Shaping a Minibinder for a Micromonospora Protein

A cysteine sits in this binding site, on a strand flanked by helices. It belongs to our target, a DUF5753 domain-containing protein from Micromonospora. Every structure and every effect on binding here comes from computation, and none from a laboratory test.

Here is the target: MRPGQSKGDSEDMMRGLVLMESLAGGRLPMPLPAVVVRQYPHLLGGTLPVQITELSVTRHRVLTVAMQVAEVLLPQRFYAHFLDDERMYVAFPNCVTVIDRDDPASADTARAVGALFDIPAAQMRFEEMFVNDHPDSPRTEAA

And here is our starting minibinder: MSEEENKLVEQYKVLKKDGVIKIGNLIVPKRVLKKLKRKIRKANKILKKAGIRLSLDKVRVLD

At the outset, binder L26 and V28 rest on that cysteine, C95, while binder N25 and I27 pair their backbones with target V98 and V96. The binder's first helix lies along target R59 to T64, and its second reaches target E71, N94, L116 and F117. Each round modifies the best design so far, which we call the incumbent.

We begin in the second helix. Following A43->Y, the complex shows impaired predicted binding. The alanine only grazes target L116, and with tyrosine the binder cannot be placed reliably. Perhaps there is too little room for a ring.

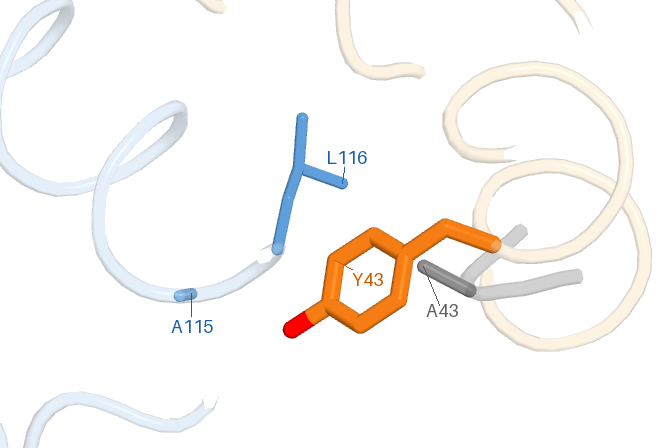
A43->Y beside target A115 and L116, with the old side chain gray, the new one orange and target residues blue. Throughout, dashed lines are the polar contacts of just the one model drawn; the description keeps to bonds found in a majority of the models.

Put simply, E4->D with V32->A is predicted to leave this binder sticking about as before. Shortening the first-helix acid keeps its contact with target R59 but loses the salt bridge. In the second helix, alanine scarcely reaches target N94, where valine rested, and binder I27 also slips off target V98. These contacts seem dispensable, but without a gain the incumbent stays.

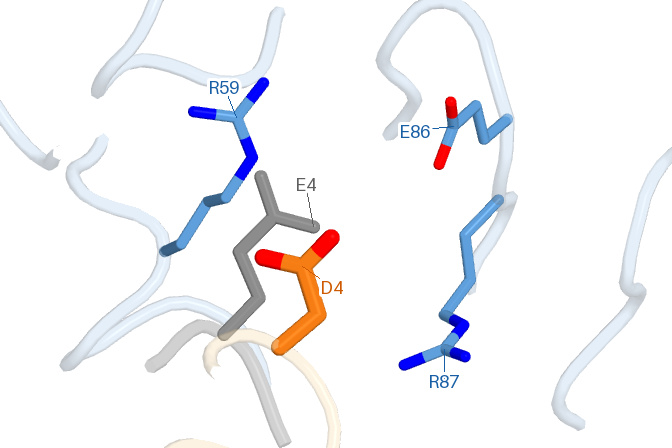
E4->D with target R59, E86 and R87.

Predicted affinity after Q11->K: greatly reduced. From the first helix, glutamine hydrogen-bonds to the target backbone at R59, H60, V62, L63 and T64. Its amide both donates and accepts hydrogen bonds, whereas lysine only donates, which may be why the variant finds no dependable position.

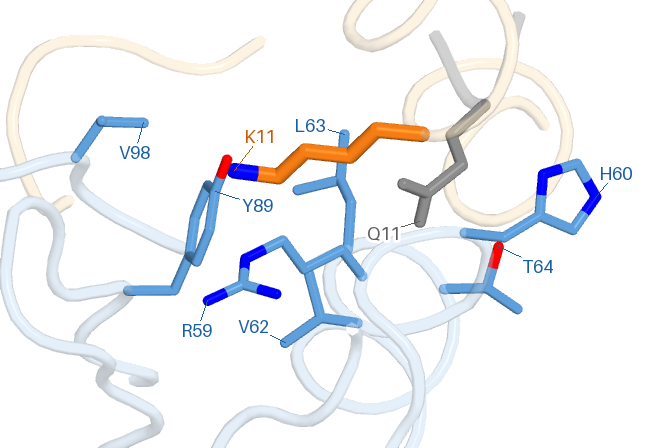
Q11->K laid onto the earlier design's pose, near target R59, H60 and V62 to T64.

If the binder takes on V9->L together with Q11->K, its engagement will likely be severely impaired. Binder V9, also in the first helix, has no lasting target contact, and the complex is again uncertain. Losing the glutamine could explain this alone, and leucine offers no evident rescue.

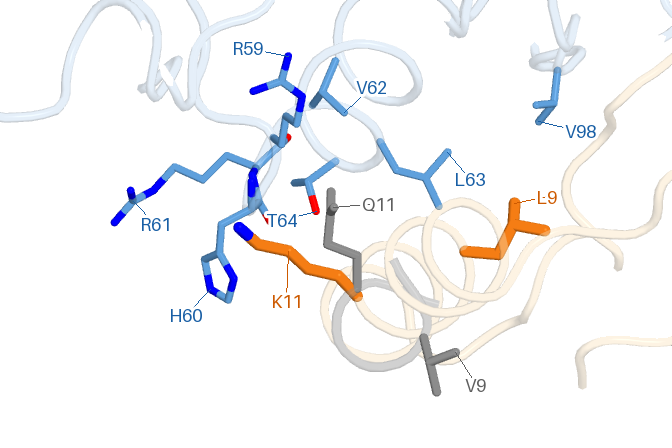
Q11->K and V9->L laid onto the earlier design's pose, near target R59 to T64.

If this binder is edited by Q11->E, it is expected to bind less strongly. Glutamate keeps glutamine's shape, yet no trustworthy arrangement emerges. It adds a charge and cannot donate to backbone carbonyls, so shape alone seems insufficient here.

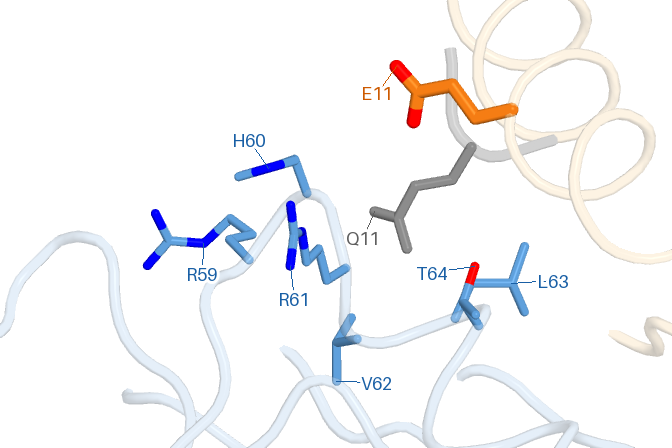
Q11->E with target R59 to T64.

Modelled engagement by the variant carrying V32->L and D57->S wanes sharply. Binder V32 leans on target N94, while D57 lies in a binder loop with no regular target contact. Leucine might crowd N94, but the variant's placement is unresolved and we cannot separate the substitutions.

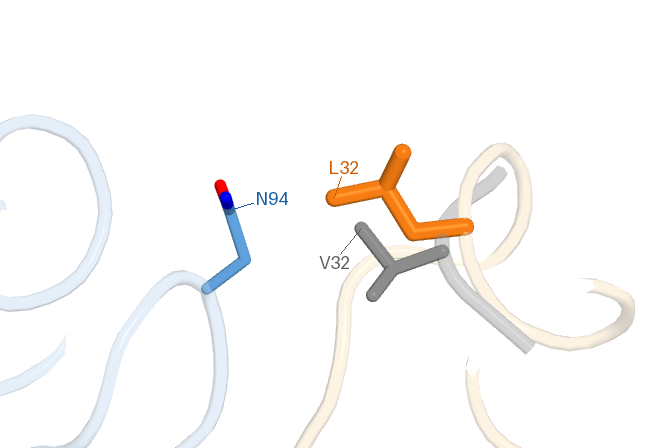
V32->L beside target N94.

Following Q11->V and D57->L, the complex shows greatly impaired predicted binding. No convincing bound structure appears. Valine's side chain cannot replace glutamine's hydrogen bonds, a plausible cause, although putting a greasy residue in the binder's loop may also contribute.

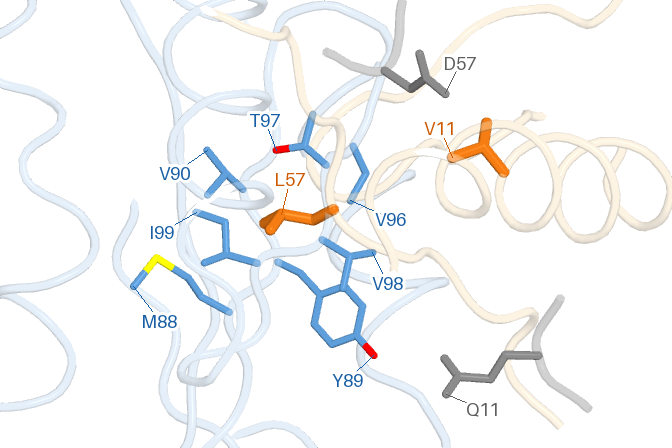
Q11->V and D57->L laid onto the earlier design's pose, with target M88 to V90 and V96 to I99.

Put simply, N25->K is predicted to make this binder stick far more tightly. This loop position keeps its backbone pairing with target V98. It gives up asparagine's additional hydrogen bond there, and the long, positive lysine forms salt bridges with target D100 and D103, probably the source of the gain.

The binder also shifts. Its L8 leaves target R87 and Y89, and its Q11 leaves target R59 to rest on A115 and hydrogen-bond to the I119 backbone. Binder Y12 now bonds to the backbone of target A112. This variant becomes the incumbent, and we carry K25 forward.

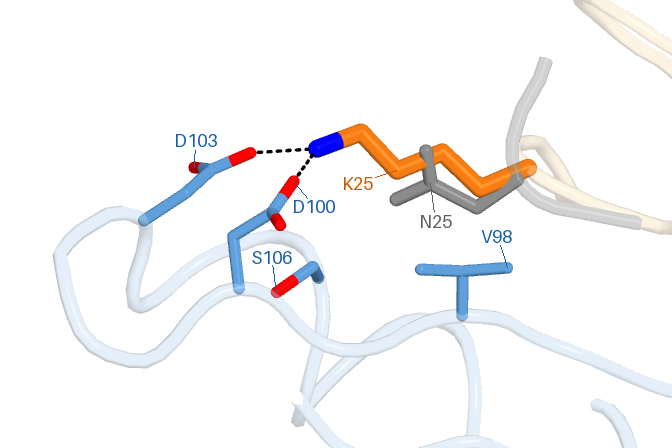
N25->K with target V98, D100, D103 and S106.

Predicted affinity after Q11->R and L15->Y: much reduced. Arginine still touches target A115 and adds D118, but loses the hydrogen bond to I119. One helical turn along, tyrosine keeps target R111 while trading A112 for A121. Either larger side chain could disturb the helix's fit.

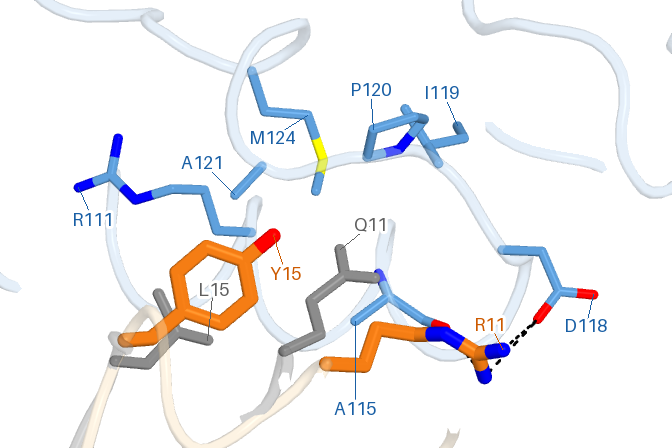
Q11->R and L15->Y with target R111, A115, D118, I119 and A121.

If the binder takes on I27->Y and R31->Y, its engagement will likely be badly impaired. On the binder's strand, Y27 keeps target L63 and the V96 backbone pairing, exchanging M67 for V98. In the second helix, Y31 forfeits the salt bridge to target E71 and merely brushes N94. The binder shifts, its Q11 returning from target A115 and I119 to H60. The lost charge pair is one suspect, though neither substitution is tested alone.

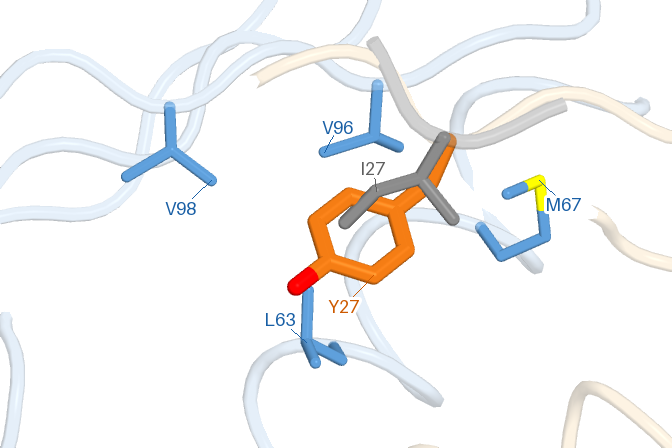
I27->Y with target L63, M67, V96 and V98.

If this binder is edited by L15->D, it is expected to bind far less strongly. Leucine lies against target R111 and A112, while aspartate holds no consistent contact. You might expect an acid to pair with that arginine, but the surface apparently prefers leucine's nonpolar reach.

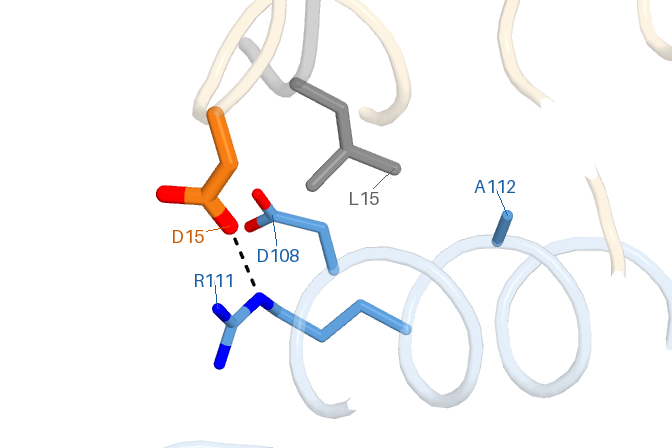
L15->D with target D108, R111 and A112.

Modelled engagement by the I23->S variant wanes. From the binder's first strand, isoleucine skims target T109, A112, V113 and L116, while serine skims only T109. Binder K25 gains contact with target V98 but loses its salt bridge to D103. Even light hydrophobic cover may help hold this region in place.

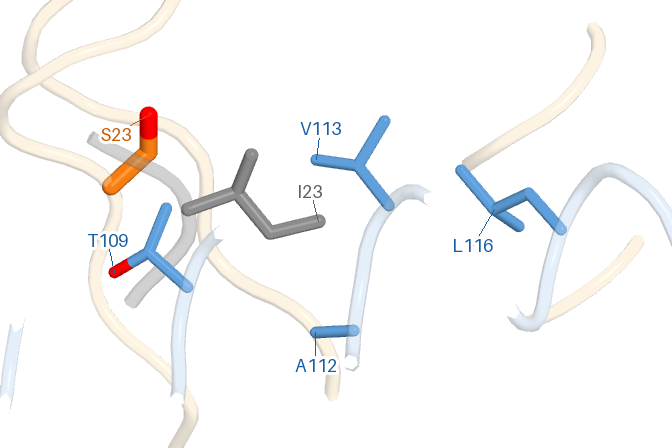
I23->S with target T109, A112, V113 and L116.

Following L15->F, the complex shows greatly impaired predicted binding. Phenylalanine meets target R111 and A112 just as leucine does, so the contacts don't explain the loss. Possibly a rigid ring fits less well than a branched chain.

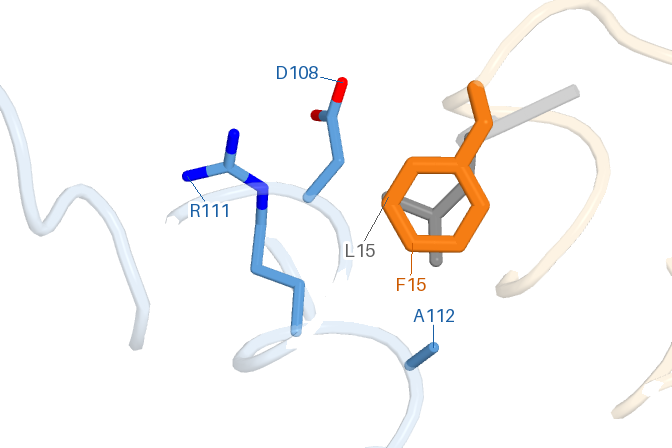
L15->F with target D108, R111 and A112.

Put simply, I23->H with I27->A is predicted to make this binder stick far less tightly. The variant has no reliable placement. Alanine removes most of the side chain that covered target L63 and M67, and histidine brings polarity toward target V113 and L116. Either could be costly.

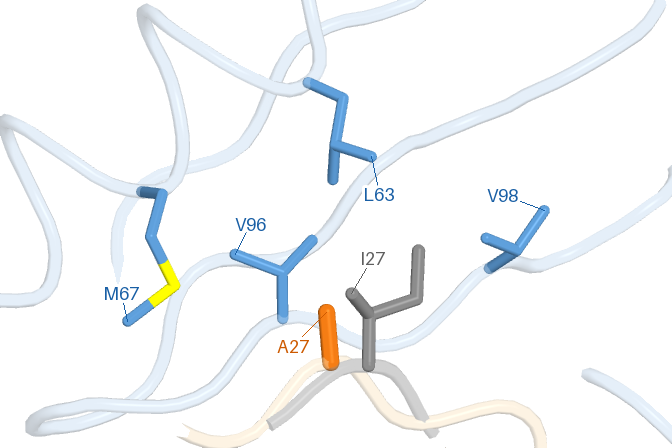
I27->A with target L63, M67, V96 and V98.

Predicted affinity after I27->K and V28->I: sharply reduced. Lysine retains target L63 and the V96 pairing but loses M67, while binder I28 stays on target C95. Elsewhere, binder L26, R31 and K39 lose target C95, E71 and L116, respectively. A charge in this hydrophobic patch seems the likelier cause, though it isn't isolated.

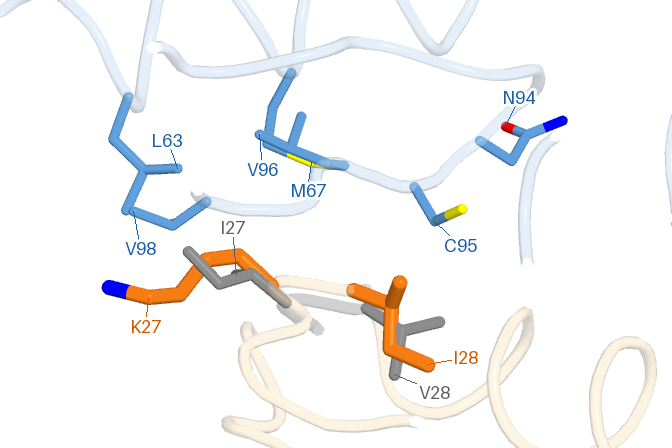
I27->K and V28->I with target L63, M67, C95 and V96.

If the binder takes on I27->F and V28->F, its engagement will likely be enhanced. Binder F27 keeps target L63 and the V96 pairing, and contacts V98 in place of M67. Binder F28 covers target C95. The rings may fill this nonpolar surface better, even though binder P29 leaves target M67 and binder Y12 loses a hydrogen bond to the target's L116 backbone. The credit belongs to the pair, and both enter the incumbent.

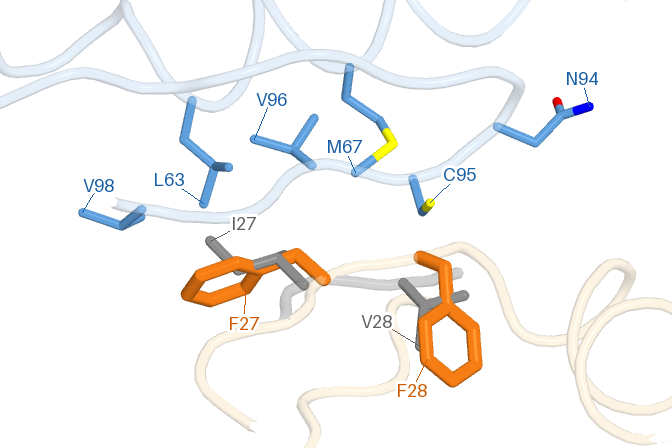
I27->F and V28->F with target L63, M67, C95, V96 and V98.

If this binder is edited by L15->F and V32->I, it is expected to bind much less strongly. Phenylalanine keeps target R111 and A112 but drops D108, which leucine reaches in this incumbent, and binder Q11 loses target A121. Isoleucine stays on target N94. Since L15->F was damaging alone, it probably contributes here.

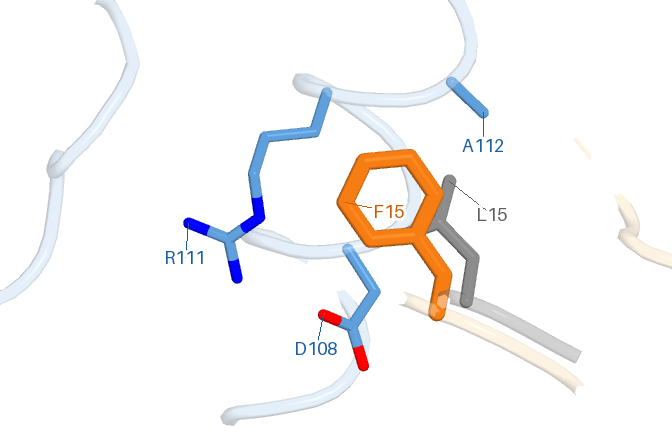
L15->F beside target D108, R111 and A112.

Modelled engagement by the variant carrying I21->F and V32->Q wanes steeply. In the first strand, isoleucine hardly reaches target A112, whereas phenylalanine presses against D108, T109 and A112. Glutamine preserves the contact with target N94, and binder P29 regains target M67. These contacts don't account for the decline, and the incumbent stays.

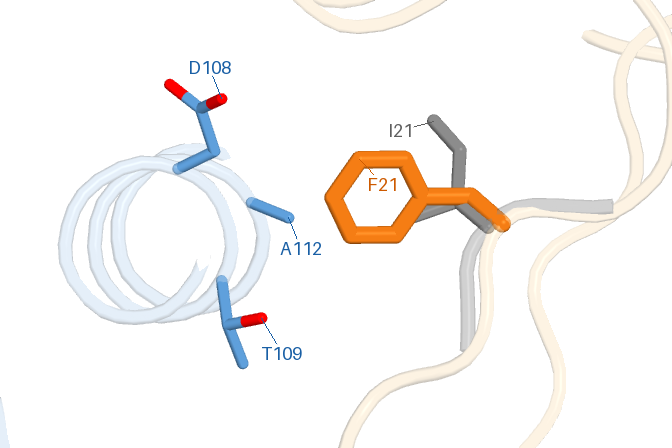
I21->F with target D108, T109 and A112.

Our best design therefore carries N25->K, I27->F and V28->F. Its interface is confidently modelled, and it is predicted to bind far better than the start.

Here is its sequence: MSEEENKLVEQYKVLKKDGVIKIGKLFFPKRVLKKLKRKIRKANKILKKAGIRLSLDKVRVLD

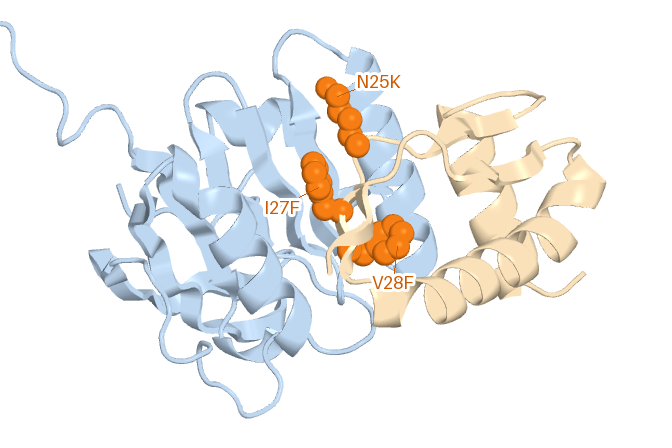
The whole final complex, target pale blue and binder pale orange, with side chains that differ from the start as orange spheres.

So what does this target want? The predictions favor a binder that pairs its backbone with target V96 and V98, with a lysine at position 25 facing the acidic patch around target D100. They favor hydrophobic side chains alongside: binder L26 and F28 over target C95, and binder F27 against target L63 and V98, with the phenylalanines supported only as a pair. In the first helix they favor glutamine at 11, bonding to the target backbone, and leucine at 15, against target R111 and A112. Binder I23 adds light nonpolar cover, while in the second helix R31 pairs with target E71 and a compact V32 meets target N94.

The predictions argue against a charge at binder position 11, an acid or a ring at 15, serine at 23 and tyrosine at 43. More tentatively, because these come only in pairs, they discourage alanine, lysine or tyrosine at 27, losing the arginine at 31, phenylalanine at 21, and side chains larger than valine at 32.